The target is an HTH merR-type domain-containing protein from Mycobacteriales.

Target sequence: MAPVNDLELTLSQARTREPPMLTIGEVARRSGVAATTLRYYEQIGLLPAPIRLGGQRRYDEAVLSRLEVIALCKTAGFALDEIQRLFADDAPGRPASRALARAKLAQIDAQLESLARARAVIEWGMRCTCPSIDACTCGIHPTRPAPVGPDVRSARRF

Starting minibinder sequence: PLFFFRSSEEFQEYALSLLDEIRRERGEDDDDDDDDDDDELDRVAFRYIDEYRELRRQQGLPQ

Folding the sequences together gives this model.
Amino acid sequence: MAPVNDLELTLSQARTREPPMLTIGEVARRSGVAATTLRYYEQIGLLPAPIRLGGQRRYDEAVLSRLEVIALCKTAGFALDEIQRLFADDAPGRPASRALARAKLAQIDAQLESLARARAVIEWGMRCTCPSIDACTCGIHPTRPAPVGPDVRSARRF
Amino acid sequence: PLFFFRSSEEFQEYALSLLDEIRRERGEDDDDDDDDDDDELDRVAFRYIDEYRELRRQQGLPQ
């Protein structure tokens, strides 16, 4: 009897493998998403409804990948309704998803600009030797600290 | 309390975390979900989240 080669064994295992039957508790533990949140995601349609065995929810392992994508989108700053639109976009080239990503990038760029201005104000303040904030004449120009007035030996904490 | 939360997602996370904490204090097992379609606590909490999201949308507030 000739042994089954590795390719045939691999293909046979793939064809006969059944999806894992994860419980909601197992999904919660493996994903870090609370079971309550998983039920909410199901209610709003962010997760497809799982099958039920004896009334208990049973999930394919693919749900873990979907939850990872959801978490990544949340890290990028997408709200849940935006994430739902990303998952719903099945059109060729995914034009709605691309438009949403462009809008998110514009929002991120605006936030980066705002944070850069805030950073510059703080850096300017650290170089300022004015006696108090109310008496400050240095302005908020980050490249030109201009100490003005007499030699006042006060330290201003930022 | 629209200004207590900066977004609908912040309120949602607070509400879901509180519900999860309540269930843990009751000793409820995550896998004991055979009758969850009739769970009154879930139904009430999920309704509040959806109503809050809709209210913020009507007011033009960030989601």
């Amino acid at each position: 009897m000739a042994p089954v080669n590795d390719l045939e064994l691999t293909l046979s295992q793939a064809r006969t493998r059944e999806p894992p039957m994860l419980t909601i508790g197992e999904v919660a533990r493996r994903s870090g998403v609370a079971a309550t949140t998983l039920r909410y995601y199901e209610q709003i349609g962010l997760l497809p409804a799982p099958i039920r065995l004896g009334g208990q929810r049973r999930y394919d392992e693919a749900v873990l990948s979907r939850l990872e994508v959801i978490a990544l989108c949340k890290t990028a700053g997408f709200a849940l309704d935006e994430i739902q639109r990303l998952f719903a976009d099945d059109a060729p080239g995914r034009p709605a998803s691309r438009a949403l990503a462009r809008a998110k990038l514009a929002q991120i760029d605006a936030q980066l600009e705002s944070l850069a201005r805030a950073r510059a104000v703080i850096e300017w303040g650290m170089r300022c030797t004015c006696p108090s904030i109310d008496a400050c004449t240095c302005g908020i120009h980050p490249t030109r600290p201009a100490p003005v007035g007499p030699d006042v030996r006060s330290a201003r904490r930022f | 309390p629209l200004f207590f939360f900066r977004s609908s997602e912040e309120f949602q996370e607070y509400a879901l975390s509180l519900l999860d904490e309540i269930r843990r204090e009751r000793g409820e097992d995550d896998d004991d979900d055979d009758d969850d379609d009739d769970d009154e606590l879930d139904r009430v909490a999920f309704r509040y989240i959806d109503e809050y999201r809709e209210l913020r949308r009507q007011q033009g507030l960030p989601q």

All structures and binding outcomes here came from computational prediction, and none was measured experimentally.

The first candidate, Glu13Asp + Leu16Phe + Asp50Glu, scored below the starting design. In the binder's first helix, the shorter Asp13 lost the salt bridge to target Lys74. Phe16 added target Thr36 to its contacts with Thr37 and Tyr40, but binder Leu19 no longer packed on Thr36, perhaps crowded out by the ring. Glu50, in the second helix, kept the hydrogen bond to target Tyr40. The starting design remained the baseline.

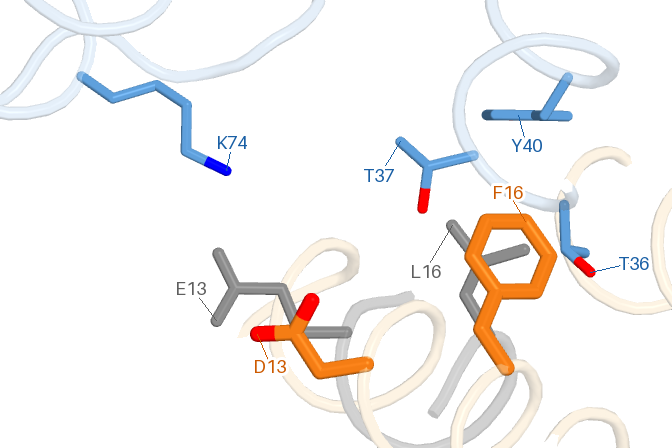
Leu16Phe and Glu13Asp beside target Thr36, Thr37, Tyr40 and Lys74, with old side chains gray, new ones orange and target residues blue. Dashes in these pictures mark polar contacts in a single prediction; a bond that most other predictions lack is treated as absent in the text.

Asp31Ile + Asp33Met + Asp50Arg was predicted to weaken binding. The two hydrophobic replacements in the binder's acidic loop gave up hydrogen bonds to target Thr23, Gly25 and Gln56 and a salt bridge to target Arg57, leaving only nonpolar contact with target Arg39. Arg50 lost the hydrogen bond to target Tyr40. Greasy side chains seemed a poor exchange on this polar surface.

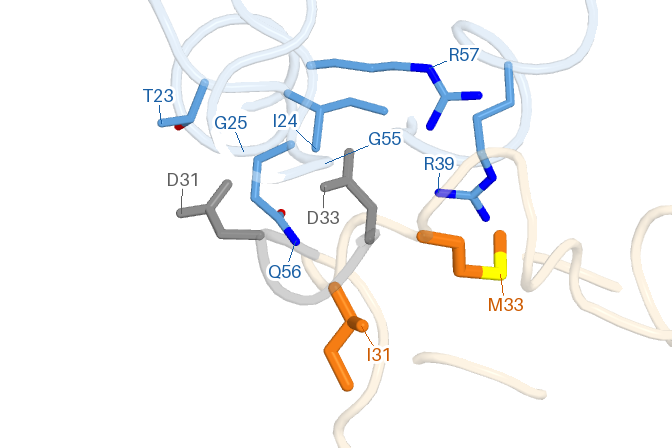
Asp31Ile and Asp33Met with target Thr23, Gly25, Arg39, Gln56 and Arg57.

Glu9Asp + Asp20Ala + Asp38His scored above the baseline and replaced it. Like the glutamate before it, binder Asp9 lay against target Ala79 and Leu80 and hydrogen-bonded to the Leu80 backbone. Ala20 only grazed target Thr36, and position 38 had no lasting contact before or after. The contacts did not explain the gain.

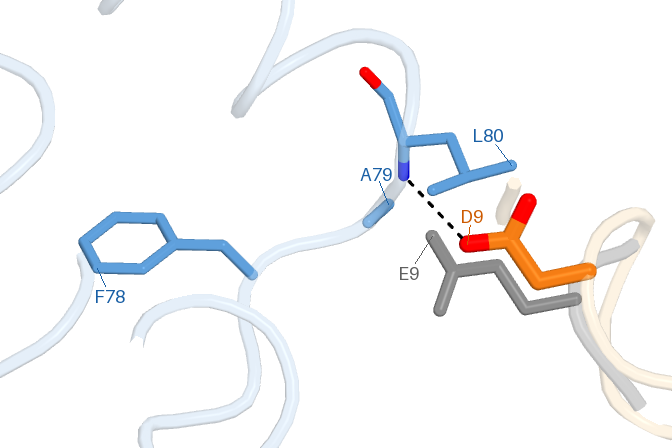
Glu9Asp next to target Phe78, Ala79 and Leu80.

Asp33Trp + Phe46Tyr + Arg53Leu was predicted to be very harmful. The binder could no longer be placed reliably, so only the old contacts offered clues. Asp33 had been salt-bridged to target Arg57, Phe46 had rested on target Arg39, Tyr40 and Gln43, and Arg53 had hydrogen-bonded to Tyr40. Any of the three mutations could have been responsible.

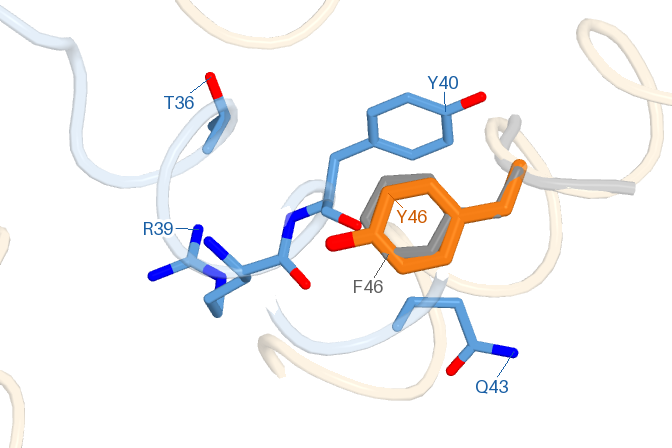
Phe46Tyr with target Thr36, Arg39, Tyr40 and Gln43.

Asp9Asn + Leu19Lys + Ala20Leu scored far below the baseline. Its placement on the target was also uncertain. Asn9 removed a charge that had faced the backbone of target Leu80, Lys19 put a charge where leucine had covered target Thr36, and Leu20 added bulk next door. Their effects could not be separated.

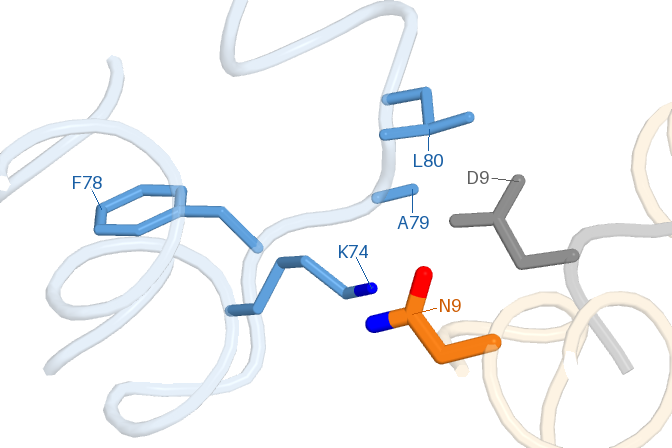
Asp9Asn with target Lys74, Phe78, Ala79 and Leu80.

Gln12Thr + Asp34Pro + Asp35Ala was predicted to strengthen binding and became the baseline. Thr12 preserved the first helix's packing on target Tyr40. In the loop, two aspartates without steady partners gave way to residues whose backbones both hydrogen-bonded to target Arg52, and Pro34 also leaned on target Arg39. Binder Asp30 gained contacts with target Ala28 and the backbone of target Ala35, while binder Asp31 traded its hydrogen bonds for a salt bridge to target Arg29. Proline restricts the backbone and may have steadied the loop, though its contribution was not isolated.

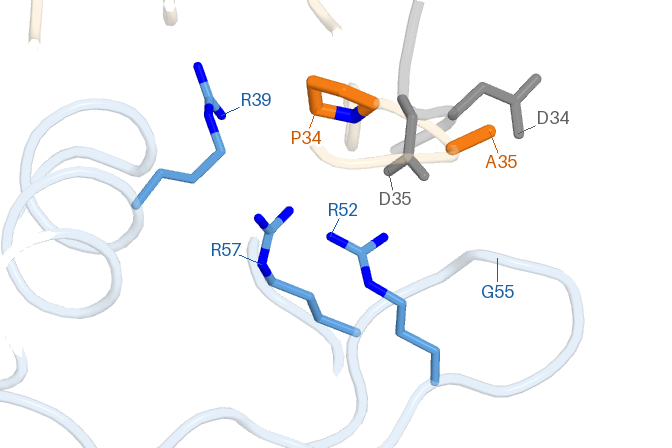
Asp34Pro and Asp35Ala near target Arg39, Arg52, Gly55 and Arg57.

Ser8Ala + Asp29Ala + Glu54Gln scored below the new baseline. None of these positions held a steady contact before or after. Elsewhere, binder Asp50 gained a hydrogen bond to target Gln43 and binder Asp30 lost its bond to the backbone of target Ala35, so any cause was probably indirect.

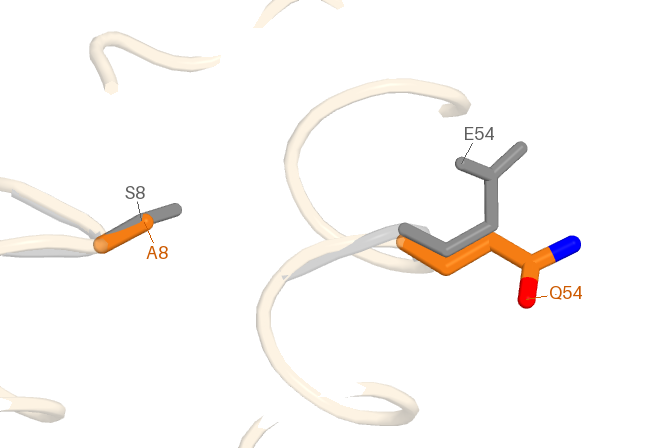
Ser8Ala and Glu54Gln, with no target residue close enough to be drawn.

Glu10Ser + Arg23Asp + Asp33Gly was predicted to be harmful. Binder Asp23 turned a like-charge encounter with target Arg39 into a salt bridge, and position 10 stayed out of contact. However, Asp33 had packed on target Ile24, Gln56 and Arg57 and paired with that arginine, whereas glycine kept only a backbone hydrogen bond to Gln56. Binder Asp30 also let go, suggesting that a looser loop outweighed the new charge pair.

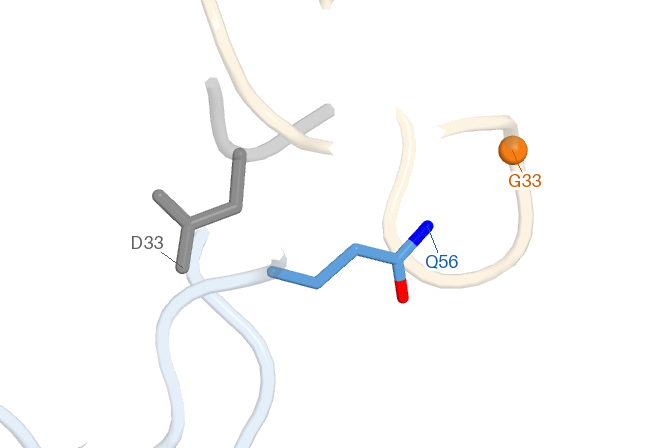
Asp33Gly near target Gln56, with the old binder overlaid on the new pose.

Arg23Asp + Asp31Pro + Asp39Glu also scored below the baseline. Binder Asp23 and Glu39 formed salt bridges with target Arg39 and Arg52, respectively. Pro31 touched target Gly25 but could not replace the bridge to target Arg29, and binder Asp30 again lost its contacts. Adding salt bridges was not enough, possibly because the start of the loop had slipped.

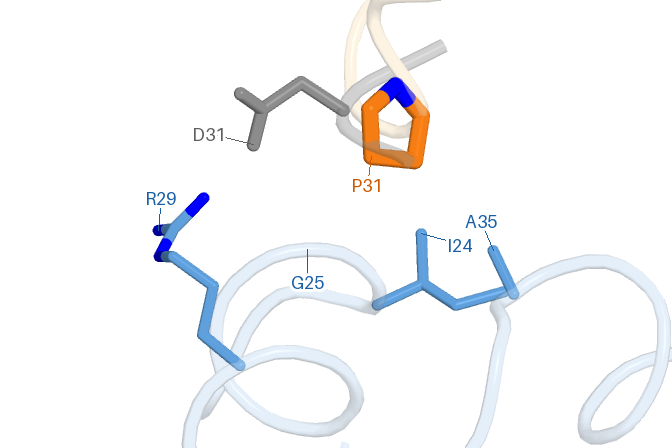
Asp31Pro with target Ile24, Gly25, Arg29 and Ala35.

Leu16Asn + Leu19Ser + Arg23Asn was predicted to weaken binding sharply. The binder shifted: Asn16 hydrogen-bonded to the backbone of target Ala34 instead of covering target Thr37 and Tyr40, although Ser19 still touched Thr36 and Asn23 brushed it. Binder Asp9 came away from target Ala79 and Leu80. The two leucines had probably helped hold the first helix in register.

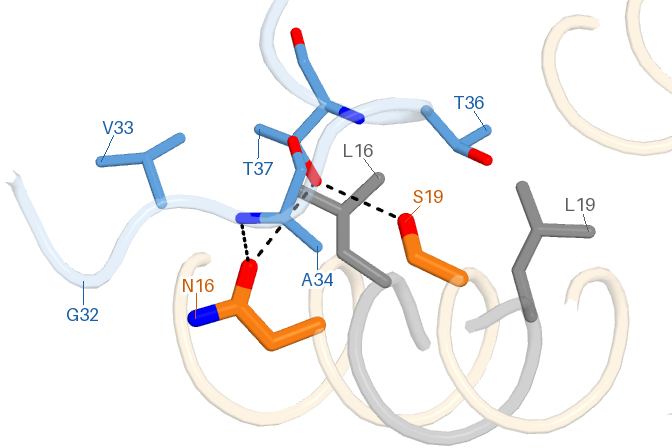
Leu16Asn and Leu19Ser near target Ala34, Thr36 and Thr37, with the old binder overlaid on the new pose.

Leu19Phe + Arg23Lys + Arg57Gly scored below the baseline. Phe19 lost the leucine's contact with target Thr36, and Lys23 left a positive charge beside target Arg39. Glycine at binder position 57 removed a salt bridge to target Asp81, and binder Arg53 lost its bridge to that residue too. Glycine tends to destabilize helices, which may have added to the cost.

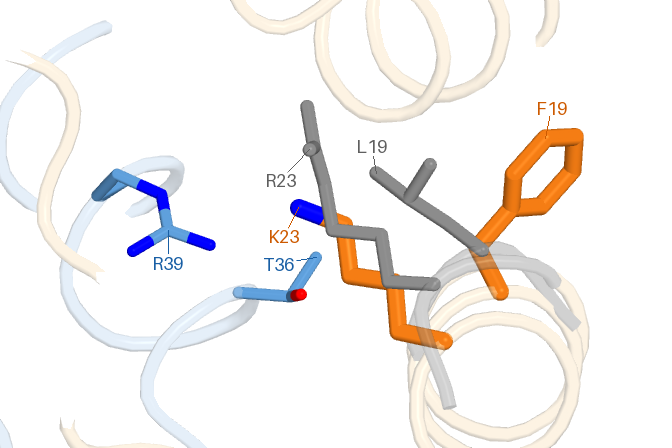
Arg23Lys and Leu19Phe beside target Thr36 and Arg39.

Asp32Asn + Asp36Asn + Arg57Tyr was predicted to be harmful. The two loop aspartates had only skimmed target Arg39 and Arg52, and the asparagines made no substantial contacts. Binder Tyr57 lost the salt bridge to target Asp81 and found no other partner. Losing charge complementarity at either site could have accounted for the decline.

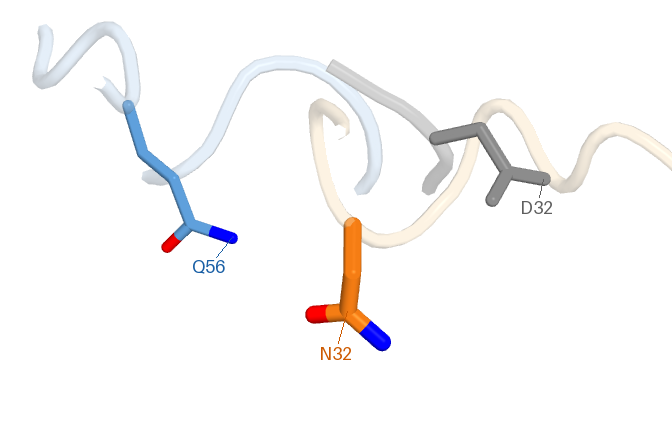
Asp32Asn near target Gln56, with the old binder overlaid on the new pose.

Glu13Asp + Leu16Phe + Arg53Met scored well below the baseline. This time Asp13 kept the bridge to target Lys74, and Phe16 again covered target Thr36, Thr37 and Tyr40. Binder Arg53 had packed on target Leu80 and paired with Asp81, but the uncharged methionine merely grazed Tyr40. That loss was a plausible cause, although binder Asp30 also detached.

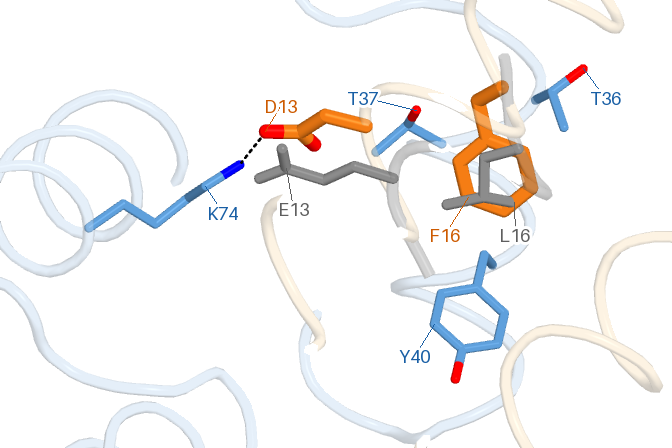
Leu16Phe and Glu13Asp with target Thr36, Thr37, Tyr40 and Lys74.

Thr12Glu + Asp37Glu + Arg53Gln was predicted to weaken binding greatly. Glu12 left target Tyr40 for Lys74 and Leu80, while binder Asp9 lost its hold on Leu80, perhaps through competition between the two acids. Glu37 escaped the like charge of target Glu42 but lost the bridge to target Arg52. Gln53 retained neither of the arginine's contacts with target Leu80 and Asp81.

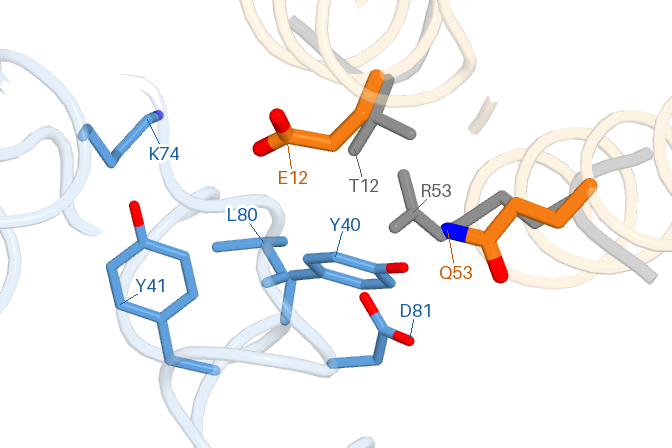
Thr12Glu and Arg53Gln with target Tyr40, Lys74, Leu80 and Asp81.

Asp30Asn + Arg53Phe + Arg57Phe scored far below the baseline. Asn30 reproduced the aspartate's contacts with target Ala28 and Ala35. Neither phenylalanine engaged the target, so both bridges to target Asp81 disappeared, as did binder Asp50's hydrogen bond to target Tyr40. This pointed to the lost arginines as the likelier cause.

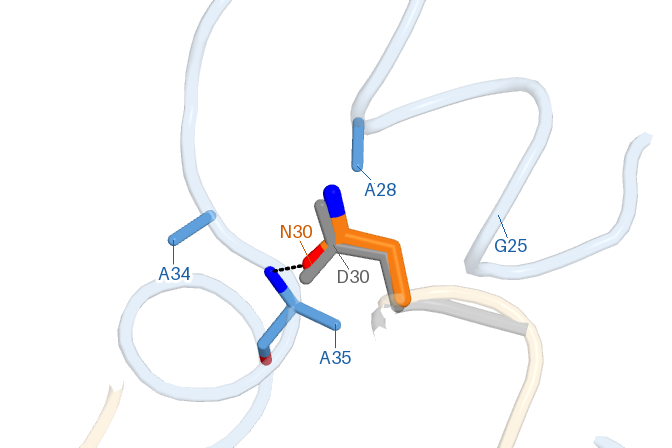
Asp30Asn with target Gly25, Ala28, Ala34 and Ala35.

Leu19Val + Ala20Glu + Asp31Glu was predicted to be strongly harmful. Val19 still touched target Thr36, Glu20 reached target Ala34, and Glu31 kept the bridge to target Arg29 while adding Thr23 and Gly25. These local contacts did not explain the drop. Farther off, binder Asp50 and Arg57 released target Tyr40 and Asp81, suggesting a less well seated second helix.

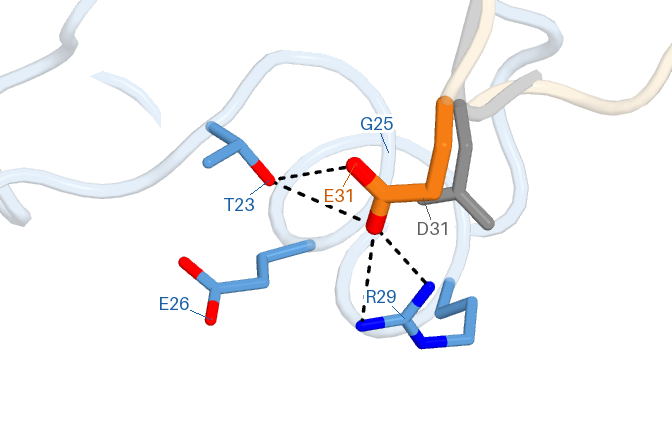
Asp31Glu with target Thr23, Gly25, Glu26 and Arg29.

Asp9Ser + Leu16Ile + Asp31Glu scored far below the baseline. Ser9 lost contact with target Ala79 and Leu80. The beta-branched Ile16 touched target Thr36 and Thr37 but no longer Tyr40, and binder Leu19 left Thr36. Glu31 kept the bridge to target Arg29, so a weakened grip by the first helix seemed the more direct explanation.

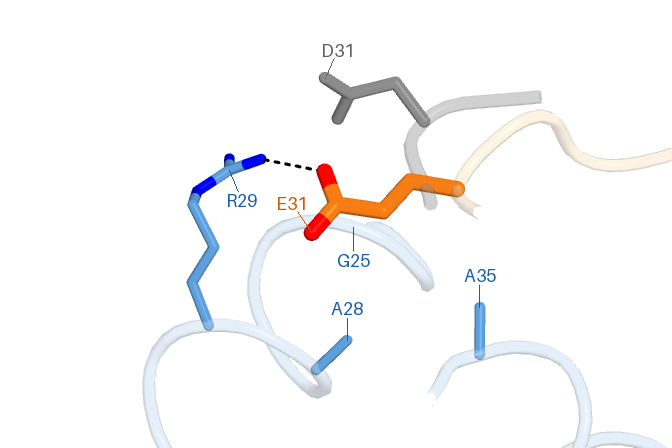
Asp31Glu with target Gly25, Ala28, Arg29 and Ala35.

The best design therefore carried Glu9Asp + Gln12Thr + Asp20Ala + Asp34Pro + Asp35Ala + Asp38His. It scored far above the start, and its interface was predicted with confidence.

Final sequence: PLFFFRSSDEFTEYALSLLAEIRRERGEDDDDDPADDHDELDRVAFRYIDEYRELRRQQGLPQ

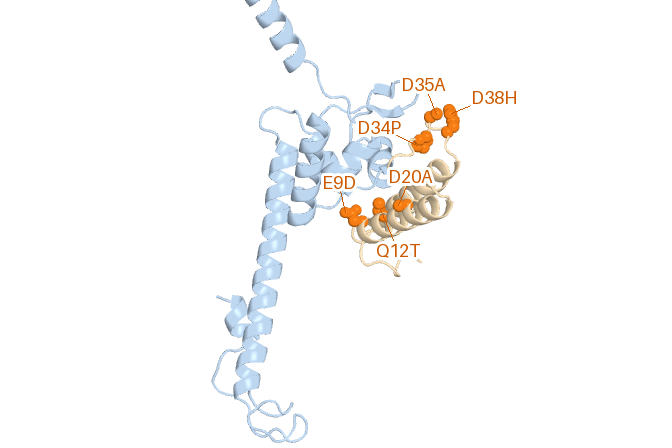
The final complex, with the target pale blue, the binder pale orange and side chains that differ from the start as orange spheres.

Because mutations always came in groups, the preferences at single positions remained inferences. The predictions favored a binder that surrounded target Tyr40 with packing from Thr12, Leu16, Phe46 and Ile49 and a hydrogen bond from Asp50, while Leu19 covered target Thr36. Beside this patch, they favored binder Asp9 at the backbone of target Leu80, an acid at position 13 for target Lys74, and arginines at 53 and 57 for target Asp81. Every candidate that replaced Arg53 scored far lower.

Against the target's arginines, the predictions favored binder Asp31 for Arg29, Asp33 for Arg57, Asp37 for Arg52 and Asp42 for Arg39, with binder Asp30 resting on target Ala28 and Ala35 and the backbone of binder Pro34 and Ala35 bonding to target Arg52. They disfavored candidates that replaced either leucine, even conservatively, neutralized position 9, removed the second helix's charge pairs, or put hydrophobic residues or glycine in place of the loop's anchoring aspartates. New salt bridges did not rescue any candidate that gave up these contacts.